# Reading a minibinder interface on ribonuclease HII

The starting design is an 83-residue, four-helix minibinder that lies across an exposed loop and neighbouring helices of ribonuclease HII from Deinococci. Every structure and outcome here is computed, and no binding measurement stands behind any of them.

Target sequence: MAEGPLEAPFWRKGLLVAGLDEAGRGAWAGPIVVGAVVLPPGEYPFRDSKLLSPKARERLAEKVKEVALAFALGVAEAAEVDRLGVLKATLLAAERALLSLPLAPEALVTDYLPLPTPLPLLSPPKADEKSPTVAAASILAKVHRDRIMDELDRLYPGYGFARHKGYGTQEHQEALLALGPSPVHRKRFAPVAQAPLRFPEAP

Starting binder sequence: MSEFEKALEEAVKAMEDAFGMPLSPSTIDRMAGLKNKSIETLERFLDAYEELAEYLDPDSIEGKANEAIIALTKAALAEKRKQ

Computed backbone of the complex, before any changes:
């Protein structure tokens, strides 16, 4: 339909709609996280979350949890990203999020993610701009992943995970050169794979 | 094997072809679960799937997957209407 949010046709048919979106797809370290959210039909402020401060995003995440009929998170660890590749690991995280939902959704909206599913699926590019349900899922995924990266910063200090959230910044590259990859790095990603892993020189 | 079970195998194959990958066991279980839905629920799903088909490119991954699920849902309806 040309009018209303992307999920409106499903809402008009009385279907429970889950929106899904991921965080961490392009990071060099840490998990991929997929959020899944079911919203009742309505109007929501969940559209422009990407420019929010971390504290504002956390407040918006609490609003999502307050108004949602259901929500869940799914996680694919860095080792799973290495084993499966980014797409299949994202799909695995999405599956885990769906299986964790306390309600069975009857239709799905995703952000350009071709999730194998028996449910009606809309997956246009930029779905988070067209769907408050996808935007809500994006908020939950981002907040959850950021908290994971803060914890990983404490477990593996020196990489800057609390600042760059595992993404490829200058700081991150310099840490890789100095320390080499940690257990939570995605070792098949080129910048990580190219980090110096040299055999010690014989004295 | 029942007519629904044959339709399920065909839909799984069609979806695997569309997505270019094997379906997970949990996805197959959800597809199999269509046989457990009421006639009223299956009719509501079919109406939504057929409306969605008007917006989808039939050659896209989503379009091909939707056609597979339409066929499976029709098979589930046919089996339940015989009972």
């Amino acid at each position: 339909m040309a009018e209303g949010p992307l999920e409106a046709p499903f809402w008009r048919k009385g279907l429970l709609v889950a929106g899904l979106d991921e965080a961490g797809r392009g990071a060099w370290a840490g998990p991929i996280v997929v959020g899944a959210v079911v919203l009742p039909p309505g109007e929501y402020p969940f559209r422009d979350s990407k420019l929010l401060s971390p504290k504002a995003r956390e407040r918006l995440a609490e609003k999502v949890k307050e108004v949602a009929l259901a929500f869940a998170l799914g996680v694919a660890e860095a080792a799973e990203v290495d084993r499966l590749g980014v797409l299949k690991a994202t799909l695995l995280a999405a599956e885990r999020a769906l299986l964790s939902l306390p309600l069975a959704p009857e239709a799905l909206v995703t952000d350009y993610l071709p999730l194998p599913t028996p449910l009606p699926l809309l997956s246009p590019p930029k779905a988070d701009e067209k769907s408050p349900t996808v935007a809500a899922a994006s908020i939950l995924a981002k907040v959850h992943r950021d908290r994971i990266m803060d914890e990983l910063d404490r477990l593996y200090p020196g990489y800057g995970f609390a600042r760059h959230k595992g993404y490829g910044t200058q700081e991150h590259q310099e840490a890789l050169l100095a320390l080499g990859p940690s257990p939570v790095h995605r070792k098949r990603f080129a910048p990580v794979a190219q980090a110096p892993l040299r055999f010690p020189e014989a004295p | 094997m029942s007519e629904f079970e044959k339709a399920l195998e065909e839909a799984v194959k069609a979806m695997e072809d569309a997505f270019g990958m094997p379906l997970s066991p949990s996805t197959i279980d959800r597809m199999a679960g269509l046989k457990n839905k009421s006639i009223e629920t299956l009719e509501r799903f079919l109406d939504a799937y057929e409306e969605l088909a008007e917006y989808l490119d039939p050659d896209s991954i989503e379009g091909k997957a939707n056609e597979a699920i339409i066929a499976l849902t029709k098979a589930a309806l046919a089996e339940k209407r015989k009972q």

The target's proline-rich loop, P114 to L122, runs through the site. The binder's M15, F19 and L23 gather around target P116, while its R30, M31 and I69 meet target P118. Binder helix 3 covers target L15, P120 and L122 and forms salt bridges with K13 and E106. On the other flank, binder S24 and S26 hydrogen-bond to target E95.

Each round edits the parent, meaning the best design so far, and is compared with it.

## Round 1: E51S and I69Y

E51S in helix 3 and I69Y in helix 4 are together predicted to destabilize the complex, so the parent stays. Originally, binder E51 pairs with target K13 and binder I69 rests on target P118. Serine gives up the charge and tyrosine demands more room, but the variant cannot be placed reliably on the target, leaving its contacts and the cause unresolved.

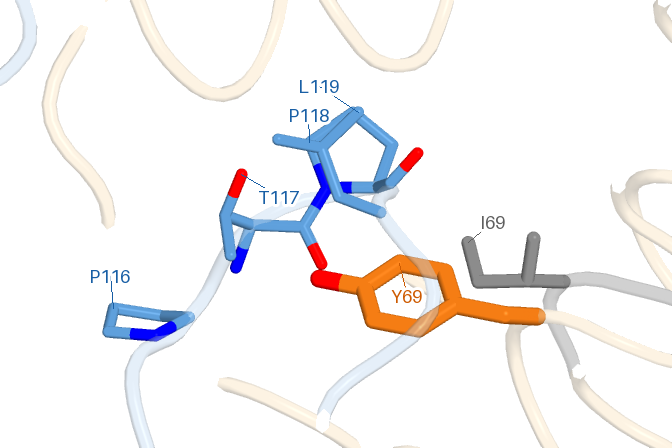
I69Y is shown with target P116, T117, P118 and L119, with the old side chain gray, the new one orange and target residues blue, as in all close-ups. In every panel, a dashed line is a polar contact in that particular model; a bond that most other predictions lack is treated as absent in the text.

## Round 2: F19Y and I69K

Combining F19Y in helix 1 with I69K in helix 4 is expected to enhance affinity greatly, and this becomes the parent. Binder Y19 keeps phenylalanine's packing against target P114, L115 and P116, and adds hydrogen bonds to the P114 and L115 backbone. Binder K69 still lies against target P118 but also bonds to the backbone of T117 and L119.

Proline-rich loops are short of backbone donors and often leave carbonyls available. Both edits add a donor while preserving nonpolar contact, a plausible reason for the gain, though this round cannot divide the credit.

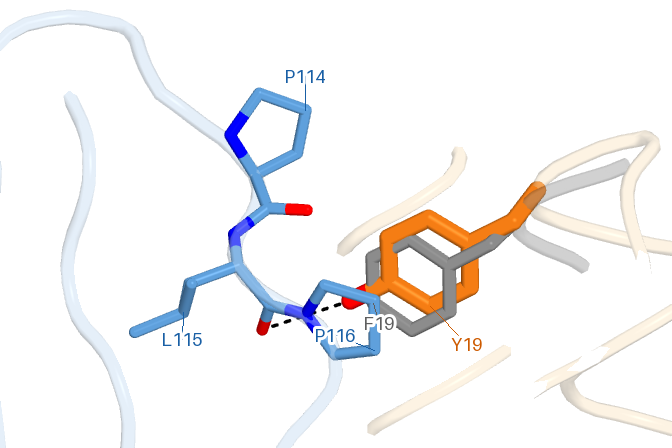
F19Y is shown beside target P114, L115 and P116.

## Round 3: R30L

R30L in helix 2 leaves predicted affinity essentially unchanged and is not kept. Leucine touches target P118 just as arginine does, and binder M15 regains a contact with target T117. The proline probably needs only a side chain's carbon atoms here, with little use for the charge.

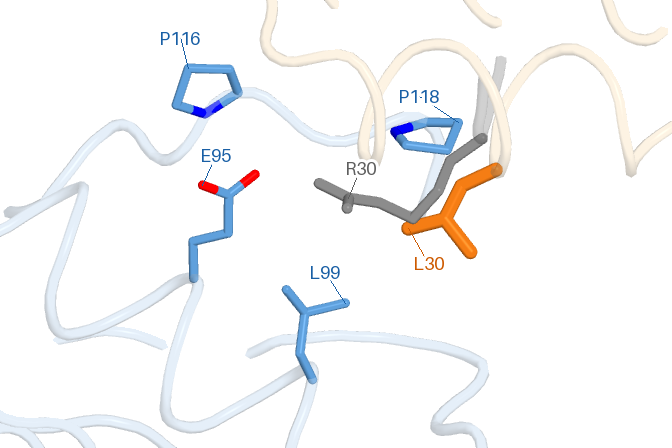
R30L is shown with target E95, L99, P116 and P118.

## Round 4: F45M and E62Q

The pairing of F45M in helix 3 and E62Q in helix 4 is predicted to stabilize the complex, and both edits carry forward. Binder F45 touches target L15, E106, L119 and P120, whereas M45 keeps only the last two. Binder T41 now meets target E106, and binder Y49 reaches target L119. Position 62 only grazes the loop, before and after.

Flexible methionine may let helix 3 settle more comfortably, or removing a negative charge near backbone carbonyls may help. Neither edit is tested alone.

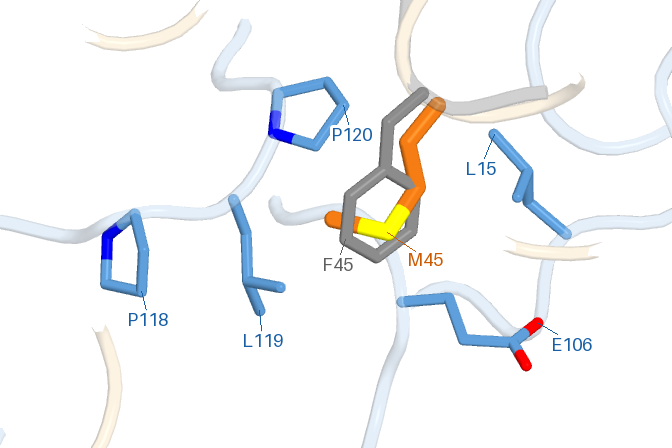
F45M is shown among target L15, E106, P118, L119 and P120.

## Round 5: Y19T

Y19T in helix 1 is expected to reduce affinity sharply, and the parent stands. Tyrosine spans target P114 to P116 and bonds to the L115 backbone. Threonine touches only target L91 and P116, and binder M21 and R30 also lose their proline contacts. Threonine has a hydroxyl too, but apparently lacks the reach and broad face that the ring supplies.

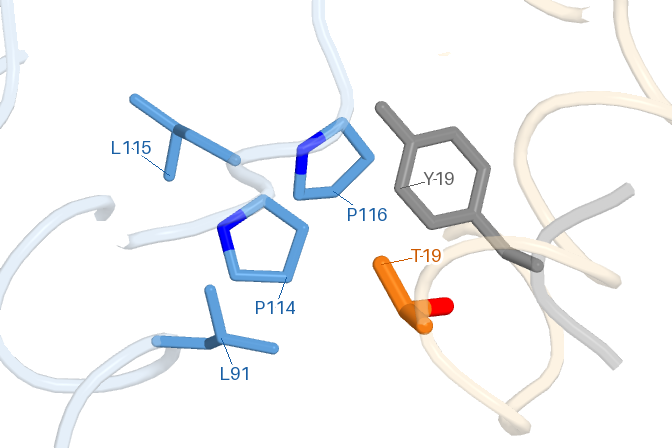
Y19T is shown with target L91, P114, L115 and P116.

## Round 6: L23R and E51L

With L23R in the loop after helix 1 and E51L in helix 3, the complex is predicted to be strongly destabilized. Neither is kept. Binder L23 packs against target P116, but arginine finds no lasting partner. Leucine at 51 trades the salt bridge with target K13 for contact with target P9. Binder Y19 also loses its hold on target L115 and P116, so both flanks are disturbed and either edit could be responsible.

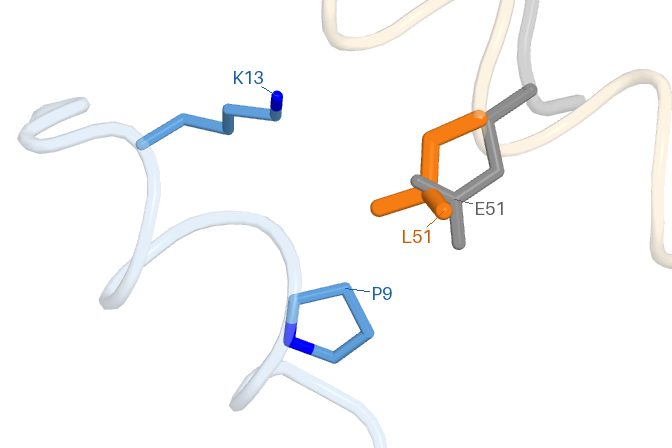
E51L is shown near target P9 and K13.

## Round 7: L52M

A large drop in expected affinity follows L52M in helix 3, so leucine stays. Binder L52 fits among target F10, P120 and L122. Methionine keeps the first two but misses L122, and binder D47 stops packing against target K13. Both side chains are hydrophobic, which suggests that this patch prefers leucine's branched shape.

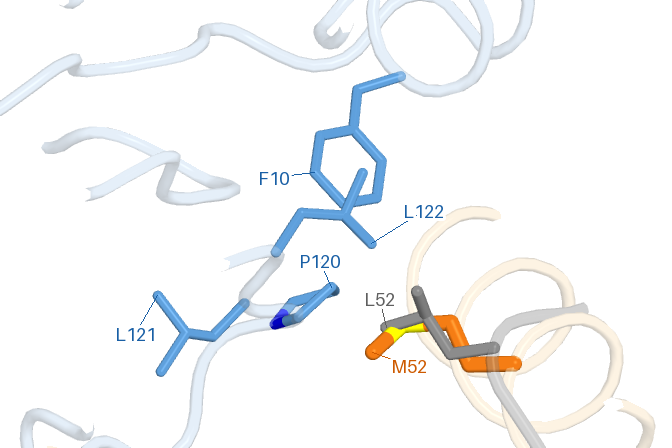
L52M is shown with target F10, P120, L121 and L122.

## Round 8: R44M

R44M in helix 3 is predicted to destabilize the complex severely and is set aside. Arginine rests on target L15, and methionine touches both L15 and G14, so these contacts do not explain the loss. In the starting design, binder R44 also bonds to the target G14 backbone and pairs with E106. Its charged tip may therefore matter even when no steady bond appears.

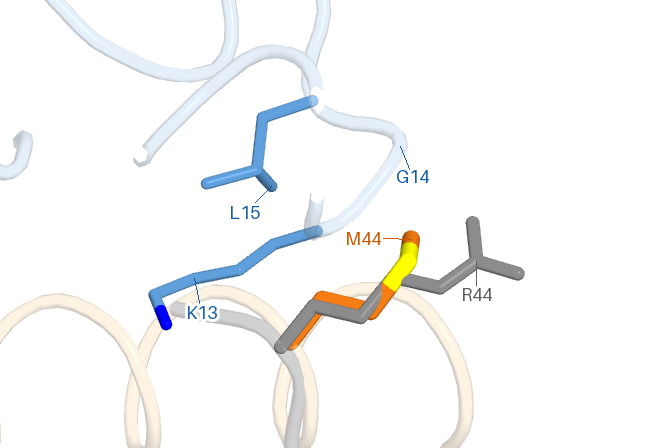
R44M is shown beside target K13, G14 and L15.

## Round 9: S24A and Y55F

S24A, in the loop before helix 2, and Y55F in helix 3 together make little difference to predicted affinity, and the parent remains. Alanine loses serine's hydrogen bond to target E95, while binder R30 gains a salt bridge there. Binder F55 reaches target M1 and L122, where tyrosine has no consistent contact. These changes may each be minor, or they may cancel.

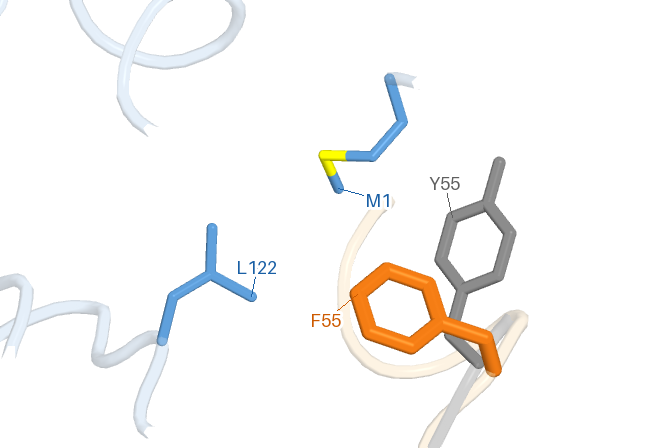
Y55F is shown with target M1 and L122.

## Round 10: R30Q and K69R

Making R30Q in helix 2 and K69R in helix 4 is expected to leave affinity about level, so neither carries forward. Both binder positions still contact target P118, and arginine reproduces lysine's bonds to the target T117 and L119 backbone. Binder T27 adds a bond to the target P116 backbone without evident benefit. Either long, positively charged donor seems to serve at 69.

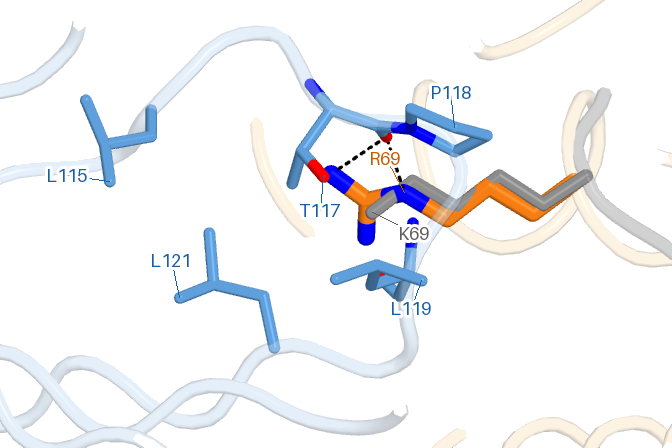
K69R is shown with target L115, T117, P118, L119 and L121.

## Round 11: S26W and Q62S

S26W in helix 2, made with Q62S in helix 4, is expected to reduce affinity and is dropped. Serine at 26 touches target L99, and tryptophan spreads over E95, L98 and L99. Shortening binder Q62 removes its faint contact with target P114 and L121. The extra coverage brings no net gain, and the contacts do not reveal which edit costs more.

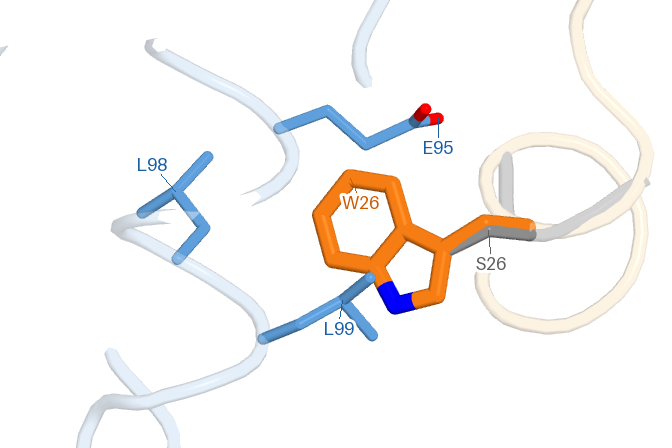
S26W is shown against target E95, L98 and L99.

## Round 12: K69I

K69I restores the original helix 4 residue and is predicted to destabilize the complex, so lysine stays. Isoleucine preserves contact with target P118 but cannot bond to the T117 and L119 backbone. A new bond from binder Q62 to the target L121 backbone does not compensate. This single edit supports a contribution from lysine in round 2, probably through its hydrogen bonds.

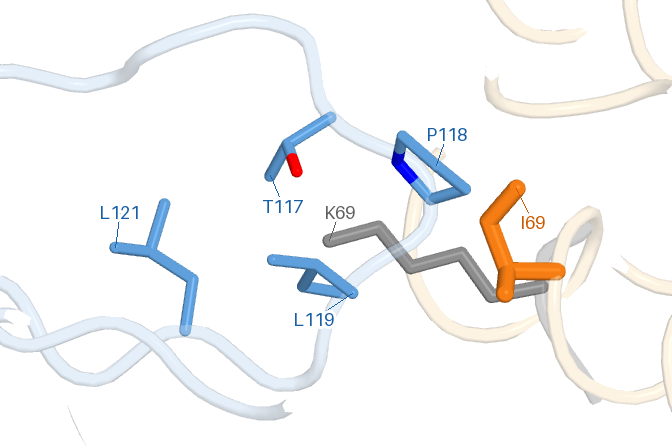
K69I is shown with target T117, P118, L119 and L121.

## Round 13: L23Y and R44I

Predicted affinity falls steeply with L23Y in the first loop and R44I in helix 3, and the parent is retained. The new residues keep their predecessors' partners, target P116 and L15 respectively. Elsewhere, binder M21, S24 and T41 lose contact with target P116, E95 and E106, although a few new contacts form. The result echoes round 8, where a hydrophobic residue also replaces R44, but the bulkier Y23 may contribute.

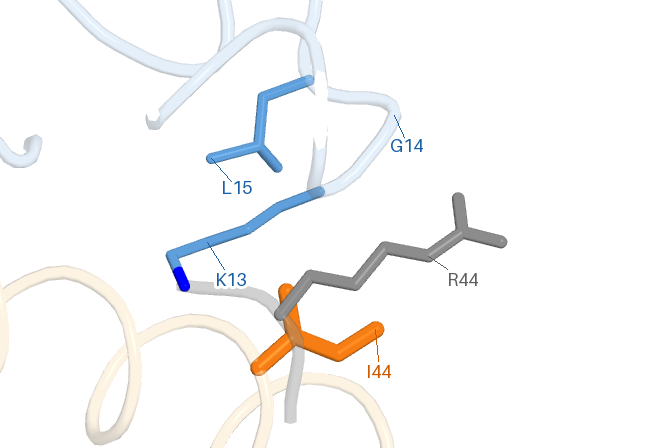
R44I is shown beside target K13, G14 and L15.

## Round 14: D47E and E51A

Together, D47E and E51A in helix 3 are predicted to destabilize the complex markedly, and both are discarded. Glutamate at 47 maintains aspartate's packing and salt bridge with target K13, while alanine at 51 loses the second bridge. Binder L34, M45 and A48 each shed a contact too. Target K13 may favor two acidic partners, although the longer E47 could also shift the helix.

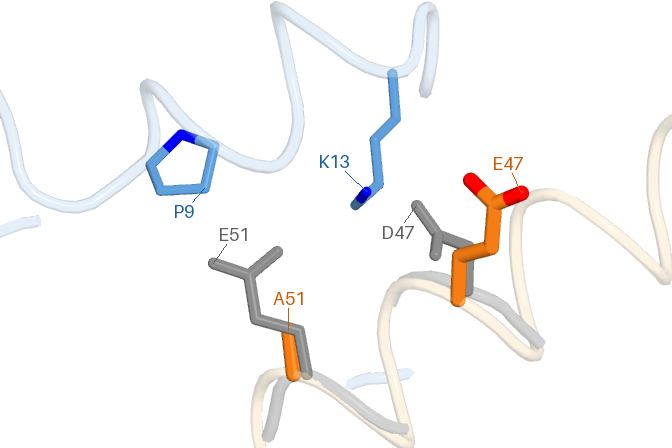
D47E and E51A are shown with target P9 and K13.

## Round 15: Y49Q

Y49Q in helix 3 is expected to enhance affinity and gives the new parent. Glutamine retains tyrosine's hydrogen bond to the target P118 backbone and its packing against P120. Contact with target L119 disappears, while binder K69 gains packing against target T117. A slimmer, more flexible donor may make the same bond with less crowding.

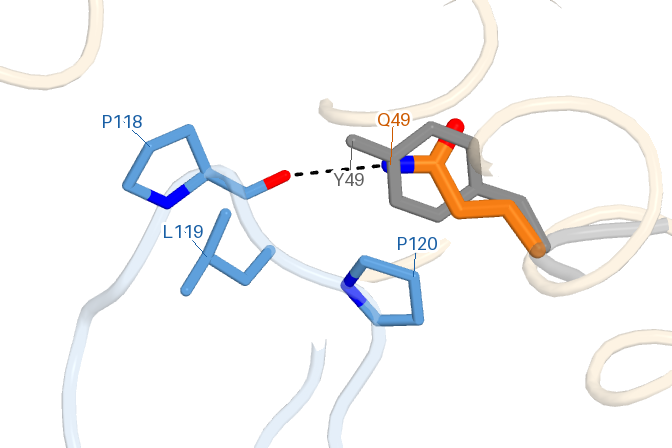
Y49Q is shown with target P118, L119 and P120.

## Round 16: A48G and Y55H

A48G and Y55H, both in helix 3, are expected to reduce affinity substantially and are not adopted. Binder A48 nestles among target F10, K13 and P120, whereas glycine only brushes F10 and K13. Position 55 has no lasting target contact as either tyrosine or histidine. Losing a well-packed methyl group, along with glycine's tendency to loosen helices, is the likelier cause, though it is not isolated.

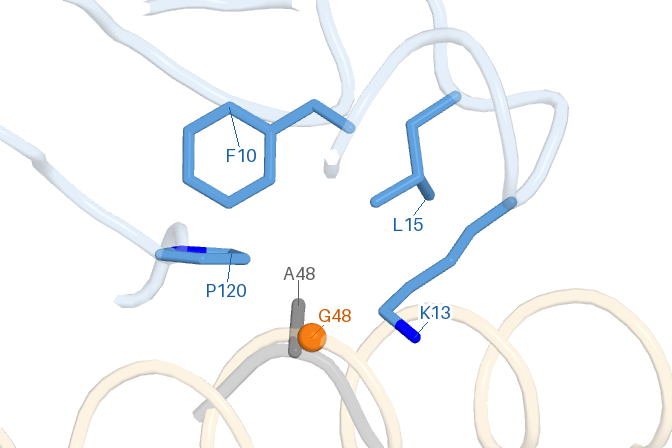
A48G is shown among target F10, K13, L15 and P120.

## The resulting design

The best design overall comes from round 15 and carries F19Y, F45M, Y49Q, E62Q and I69K. Its interface is modelled with confidence, and it is predicted to form a far more stable complex than the starting design.

Final binder sequence: MSEFEKALEEAVKAMEDAYGMPLSPSTIDRMAGLKNKSIETLERMLDAQEELAEYLDPDSIQGKANEAKIALTKAALAEKRKQ

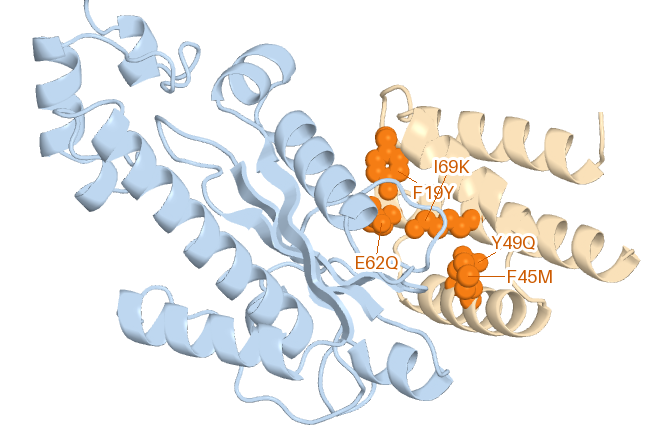
The whole final complex is shown with the target pale blue, the binder pale orange and side chains that differ from the start as orange spheres.

## What this target wants from a binder

The predictions favor side chains that lie against the target's proline-rich loop while donating hydrogen bonds to its backbone. On the binder, that means tyrosine at 19, glutamine at 49, and lysine or probably arginine at 69. Shortening 19 to threonine or making 69 nonpolar is disfavored.

Around target F10, L119 and P120, the predictions favor closely fitted nonpolar residues. Binder L52 has the clearest support, while A48 and M45, like L23 at target P116, rest on paired edits. Hydrophobicity alone is insufficient, as methionine at 52 shows.

Near target K13 and L15, they favor keeping binder R44 and the acidic pair D47 and E51. Every variant lacking R44 or E51 fares worse, although E51 is never changed alone. Binder position 30 is tolerant, and extra bulk at 26 shows no benefit in the one pairing tried. Added contact is a poor guide here, so avoid trading a charge or a backbone hydrogen bond merely to gain nonpolar surface.